Biochemist: The target is a DUF2577 domain-containing protein from Clostridia: MKDPYVEFINLMKDRGADKNPPSIQIGQMVSANILKIGELQLTSDDFYVADYLKENYKRNLEVDGSTREYITKDGLKAGDTVAVLATEDRQTFIVLCKVDKP

The starting minibinder is: MEEFSERELRLMAALSILAHYLMDESLSEEQKRVKMELVRQLLSPEDFDRVEREAKRAKFKSDEEIRRFVREVGRRLSQ

Co-folded model of the target and the binder:
Amino acid sequence: MKDPYVEFINLMKDRGADKNPPSIQIGQMVSANILKIGELQLTSDDFYVADYLKENYKRNLEVDGSTREYITKDGLKAGDTVAVLATEDRQTFIVLCKVDKP
Amino acid sequence: MEEFSERELRLMAALSILAHYLMDESLSEEQKRVKMELVRQLLSPEDFDRVEREAKRAKFKSDEEIRRFVREVGRRLSQ
């Protein structure tokens, strides 16, 4: 029923398309459940995490002509740098990917 | 410490969304359309076309391959 991506998309559609793209920022994981963005520290009640960043997330992928189940082994952990999407009112945050420096 | 440009972050986030979701056979077409719409909202039309092309060509067998793809292609497209 509740899907944070759908909620984000609906909010973005309500703002009239291309003129105000959503904010994206760098964050640091303090722990699996604590996210820091600049001076702001968020707990798990304050943000969503993309499914594929969670431990044990399952996908069905085609590998060598067969469909096989793939399971993510690692979740977010302390020290991870992440890209974070925020709503305009800064009430909703979604962690979208891990980012690394080259 | 924050060496990524906003455009680079948008490209990386979009690549990550597409790499993880669009090839997943367990998702319905409606679920994939929602993810695609988010990507469309993250990027300029030009960047969207480039990202979509890269993601549709790619094949992945592990999360590490996806992370490498996101890092390497995101950097390339941002330059």

All structures and binding effects here are predicted, not measured.

What does L9->S + D24->N do to the binder?

Structural biologist: L9 rests against target I24, Q25 and I26, while D24 touches target R59 and hydrogen-bonds to the N60 backbone. The mutant comes out far behind in the prediction, with no reliable pose. Losing leucine's hydrophobic packing may hurt, but either substitution could be responsible.

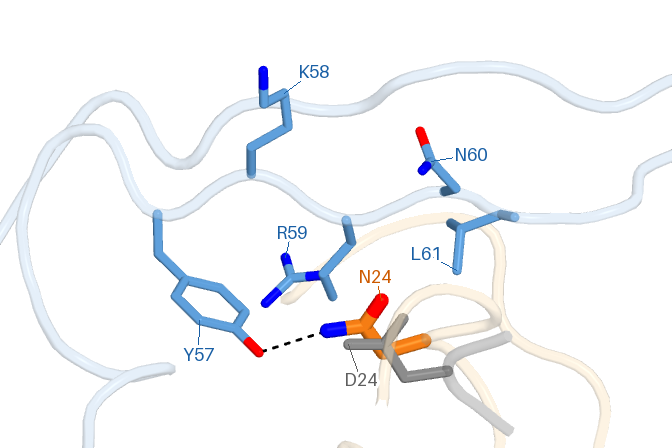
D24->N, with the old side chain gray, the new one orange, and target residues including R59 and N60 blue. These views use one predicted model apiece and draw its polar contacts as dashes; the discussion ignores those that don't recur across predictions.

Biochemist: And E3->D + M12->T?

Structural biologist: Binder E3 touches target K101, and binder M12 touches target V99. Predicted binding is essentially unchanged, so the start remains the working design. Aspartate finds no steady partner and threonine only grazes target C97 and V99; added packing elsewhere may compensate.

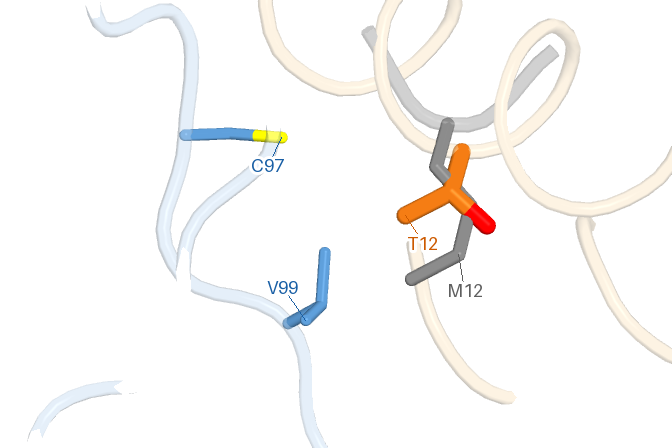
M12->T beside target C97 and V99.

Biochemist: What about E25->K + Q41->M?

Structural biologist: Loop residue E25 hydrogen-bonds to target T67 and the N60 backbone, but sits near the like-charged E62. Q41, in helix 2, touches target M12. This mutant is expected to be a stronger binder and becomes the working design. K25 keeps the backbone bond and salt-bridges to target E62, M41 contacts target M12 and K13, and binder E37 gains a salt bridge to that lysine. Turning repulsion into attraction probably helps, though methionine may contribute too.

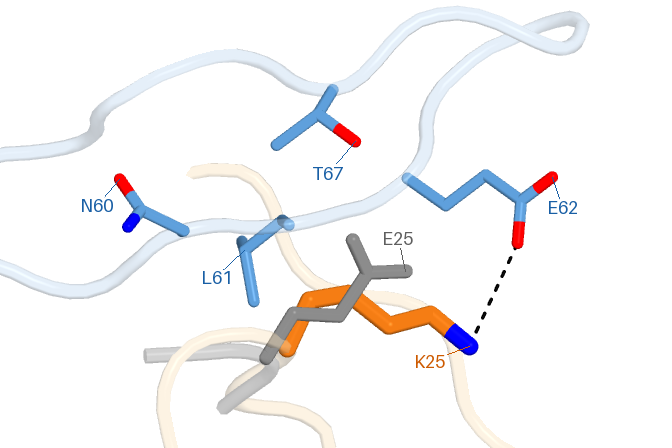
E25->K with target N60, L61, E62 and T67.

Biochemist: How does M12->A + K35->A fare?

Structural biologist: Binder M12 meets target V99; K35, in helix 2, salt-bridges to target D3 and both packs and hydrogen-bonds with Y5. The calculation disfavors the mutant. Both alanines merely brush the target, suggesting they are too short to maintain those interactions.

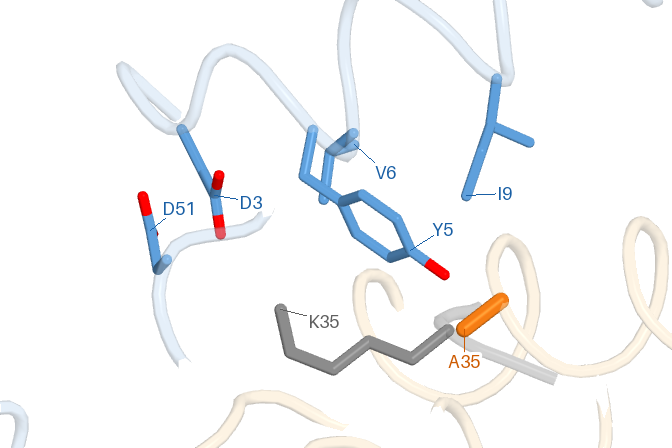
K35->A near target D3, Y5 and V6.

Biochemist: And K35->A + K59->R?

Structural biologist: K35 holds target D3 and Y5, whereas binder K59 has no steady partner. This mutant is predicted to bind more weakly. Neither new residue settles against the target, so the lost K35 contacts are the likelier cause.

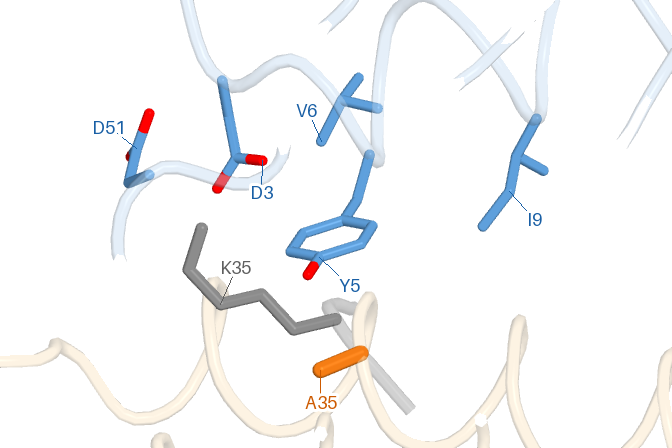
K35->A with target D3, Y5 and D51.

Biochemist: What happens with K25->R + F60->A?

Structural biologist: K25 lies along target N60, L61 and E62, and loop residue F60 grazes target L61. The mutant comes out ahead in the prediction and is now the working design. R25 retains the backbone bond and salt bridge, while A60 makes no lasting contact. Neighboring binder K61 gains a backbone hydrogen bond with target R59 and packing against L61. Removing the bulky ring may let that loop settle, but arginine's share cannot be separated.

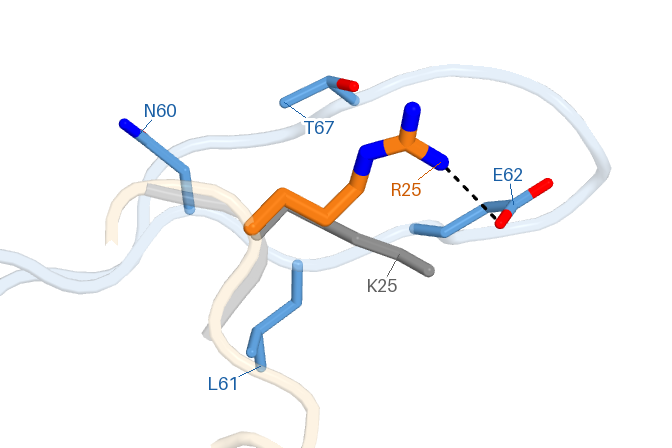
K25->R beside target N60, L61 and E62.

Biochemist: What about L22->A + K61->R?

Structural biologist: L22, in helix 1, has no steady target contact; K61 engages target R59, L61, V63 and Y70. The calculation strongly disfavors the pair. Arginine keeps those partners, though binder Y21 loses target D51. The contacts hardly explain so large a drop; perhaps L22 supports the binder's own fold.

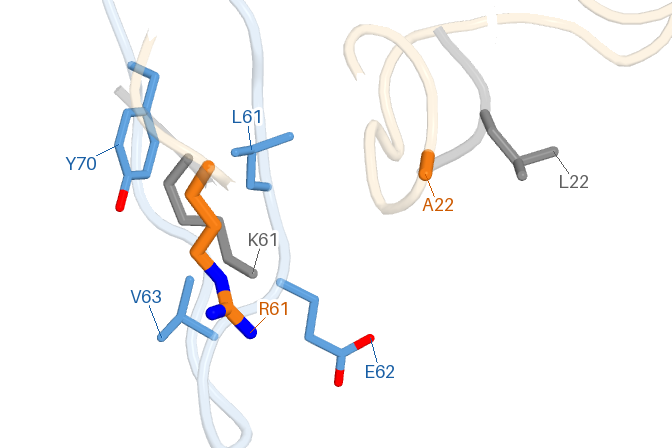
L22->A + K61->R with target L61, V63 and Y70.

Biochemist: And M12->A + V34->A?

Structural biologist: Binder M12 contacts target V99, and V34 skims target Y5, V6 and I9. A much weaker binder is expected. A34 sits against target Y5 and V6, but A12 scarcely reaches V99, and binder S16, H20 and Y21 each lose packing. Helix 1 may be seated less well.

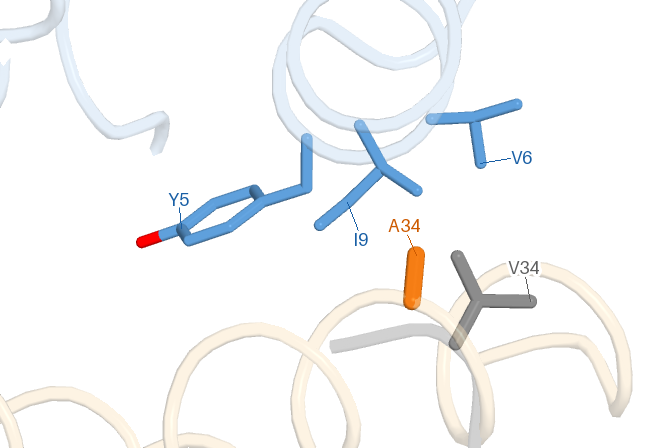
V34->A near target Y5, V6 and I9.

Biochemist: How about R25->K + E37->A?

Structural biologist: R25 salt-bridges to target E62; E37 touches target I9 and pairs with K13. The mutant falls far behind in the prediction and has no dependable pose. Lysine at position 25 served an earlier working design, so suspicion falls on losing E37, although it is not changed alone.

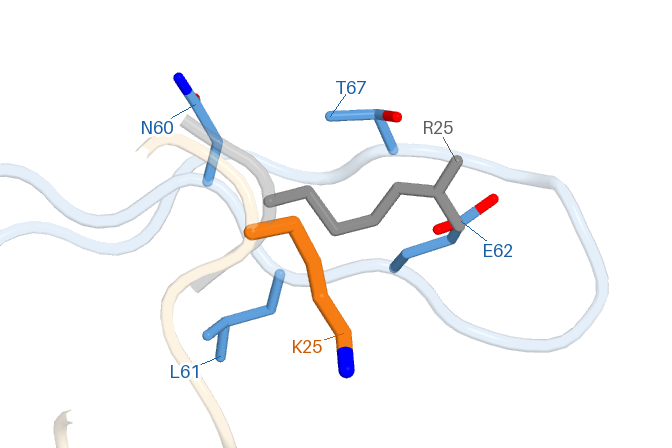
R25->K with target N60, E62 and T67.

Biochemist: What does V34->A + K35->A do?

Structural biologist: V34 lightly touches the target helix carrying Y5, and K35 engages target D3 and Y5. Predicted binding weakens. Both alanines contact target Y5, but the D3 salt bridge is gone. Three mutants sharing K35->A are thus disfavored, which suggests that lysine matters.

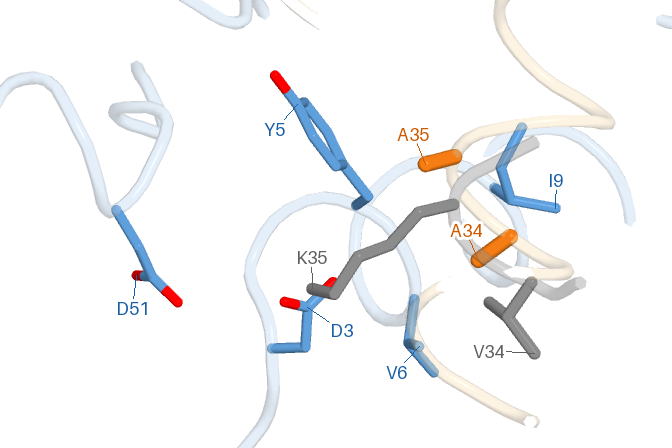
V34->A + K35->A beside target D3, Y5 and V6.

Biochemist: And L38->Y + R75->Y?

Structural biologist: L38, in helix 2, nestles among target Y5, I9 and L85; R75, in helix 4, just reaches target P102. This mutant is heavily disfavored by the calculation, and no trustworthy pose emerges. Tyrosine may be too large for leucine's hydrophobic site.

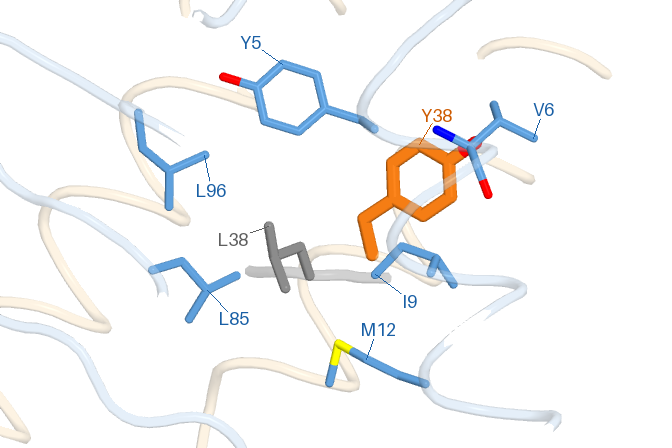
L38->Y among target Y5, I9 and L85.

Biochemist: What about M23->V + L38->V?

Structural biologist: Loop residue M23 grazes target N60 and L61, while L38 spans target Y5, I9 and L85. The mutant comes out behind in the prediction. V23 packs against target L61, but V38 no longer reaches target L85, so valine probably underfills the site.

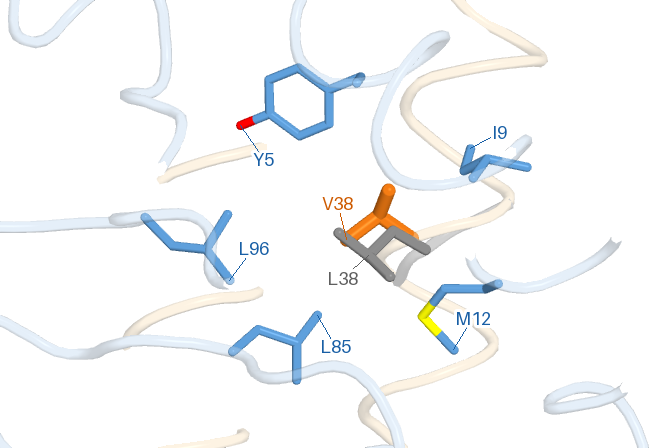
L38->V with target Y5, I9 and L85.

Biochemist: How does S16->E + Y21->L fare?

Structural biologist: Both lie in helix 1: S16 touches target C97, and Y21 packs with target Y5, D51 and Y52, hydrogen-bonding to D51. Binding is predicted to be far weaker. E16 contacts target Y52 and C97, but L21 has no steady partner. Leucine lacks tyrosine's reach and hydroxyl, a plausible cause, though the new charge could also hurt.

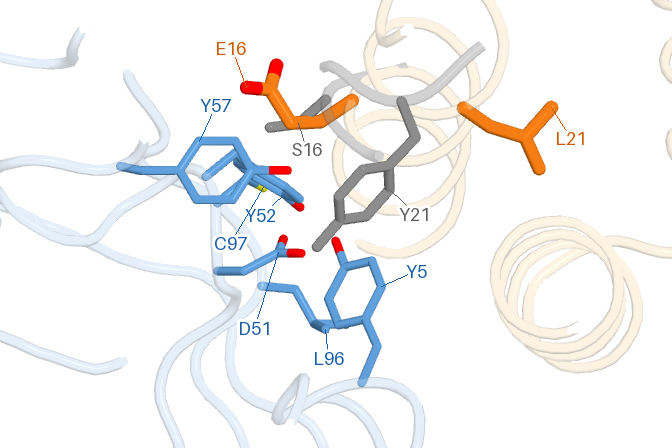
S16->E + Y21->L near target Y5, D51, Y52 and C97.

Biochemist: And D24->Y + R25->H?

Structural biologist: Both original residues hydrogen-bond to the target's N60 backbone, and R25 pairs with target E62. The calculation puts this mutant far behind. Y24 touches target R59 and L61, and H25 touches target E62, but both hydrogen bonds and the salt bridge disappear. Packing apparently cannot replace polar pairing along this strand.

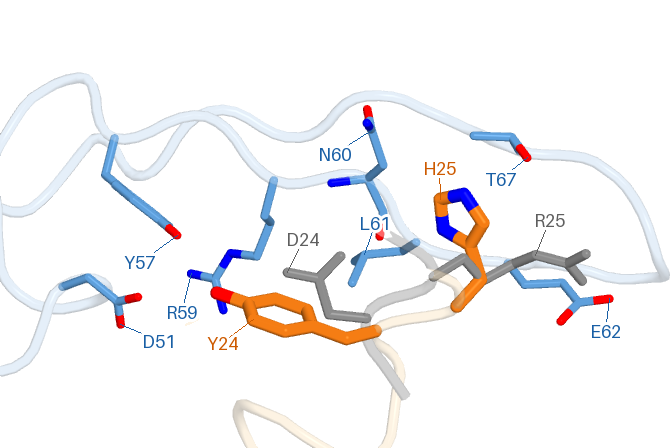
D24->Y + R25->H alongside target R59, N60, L61 and E62.

Biochemist: What happens with I17->V + K61->F?

Structural biologist: I17, in helix 1, contacts target Y5 and L96; K61 meets target R59, L61, V63 and Y70. The mutant is expected to bind much more weakly. V17 makes only glancing contacts and F61 has no stable ones, so two separate patches seem to loosen.

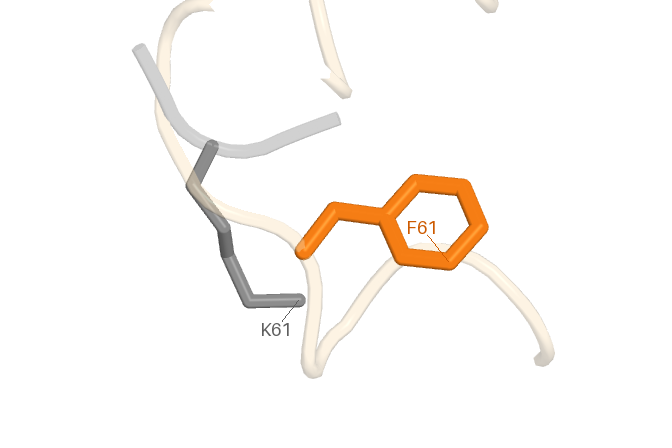
K61->F, with the old binder laid onto the new pose and no target residue close enough to draw.

Biochemist: What about Y21->V + D24->N?

Structural biologist: Y21 lies against target Y5, D51 and Y52, and D24 against target R59 and N60. The calculation strongly disfavors this mutant. N24 keeps its contacts and adds a hydrogen bond to target Y57, whereas V21 loses touch and other helix 1 packing slips. Losing the tyrosine is the likelier cause.

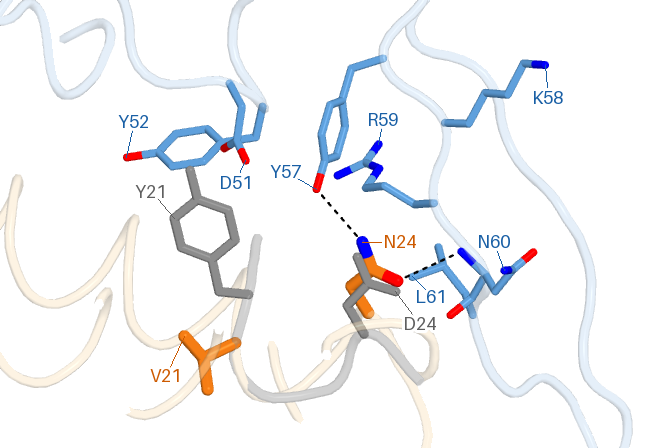
Y21->V + D24->N with target D51, Y52, Y57, R59 and N60.

Biochemist: And E3->P + L38->D?

Structural biologist: Binder E3 has no steady partner in the working design; L38 contacts target Y5, I9 and L85. The prediction leaves this mutant far behind, without a reliable pose. Burying a carboxylate among hydrophobic residues would probably be costly.

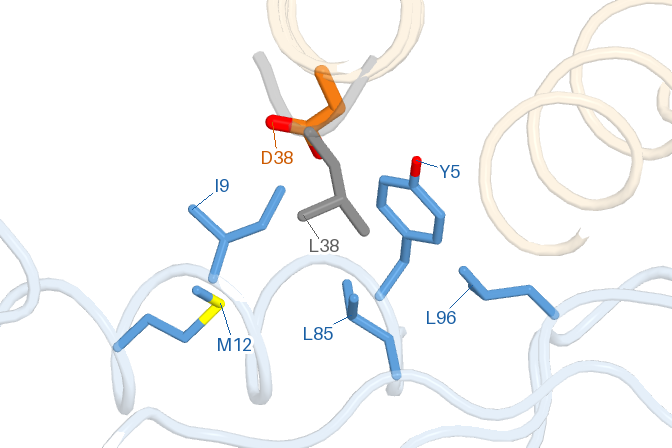
L38->D laid onto the earlier design's pose, near target Y5, I9 and L85.

Biochemist: How about K35->E + L38->I?

Structural biologist: K35 pairs with target D3, and L38 occupies that same hydrophobic site. Far weaker binding is predicted, with no convincing placement. Glutamate could repel target D3, and isoleucine's branching may fit poorly.

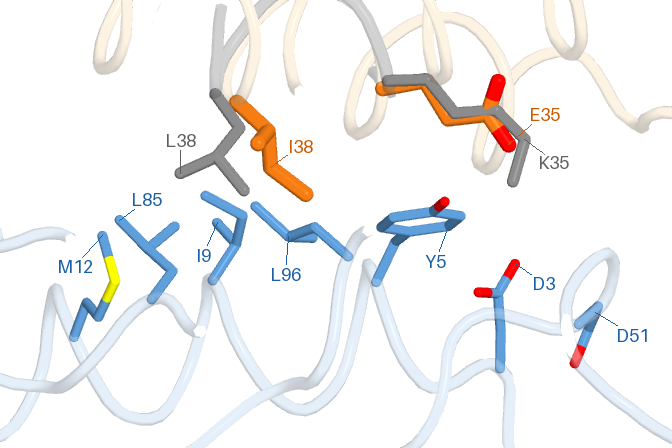
K35->E + L38->I with target D3, Y5, I9 and L85.

Biochemist: Which design is best overall?

Structural biologist: The one carrying E25->R + Q41->M + F60->A, predicted to bind far more tightly than the start: MEEFSERELRLMAALSILAHYLMDRSLSEEQKRVKMELVRMLLSPEDFDRVEREAKRAKAKSDEEIRRFVREVGRRLSQ

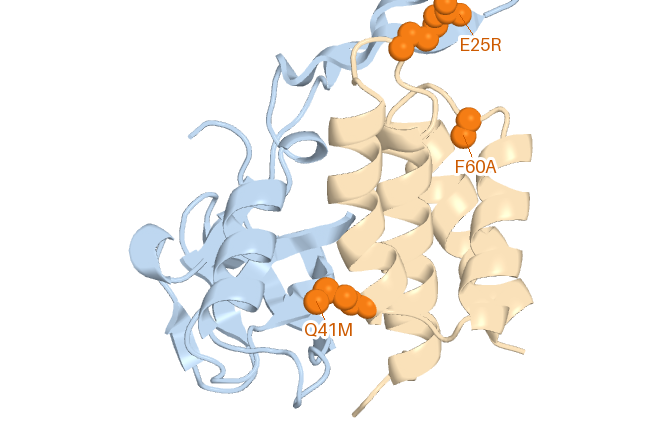
The final complex, with the target pale blue, the binder pale orange, and side chains differing from the start as orange spheres.

Biochemist: What does this target want from a binder?

Structural biologist: The substitutions come in pairs, so individual preferences are inferred. The predictions favor a hydrophobic center, with leucine at binder position 38 against target Y5, I9 and L85, supported by binder L9 and I17. They also favor tyrosine at 21, reaching target D51 and Y52.

Around that center, they favor complementary charges: binder K35 opposite target D3, E37 opposite target K13, and arginine or lysine at 25 opposite target E62. Binder positions 24 and 25 hydrogen-bond to the target's N60 backbone. The best design also has methionine at 41 against target M12, and a small residue at 60 beside its own K61.

The predictions argue against acidic residues facing target D3 or E62, against swapping binder Y21 for aliphatic side chains, and against changing the size, shape or charge of binder L38. Even residues off the interface, such as binder L22, may be unsafe to trim.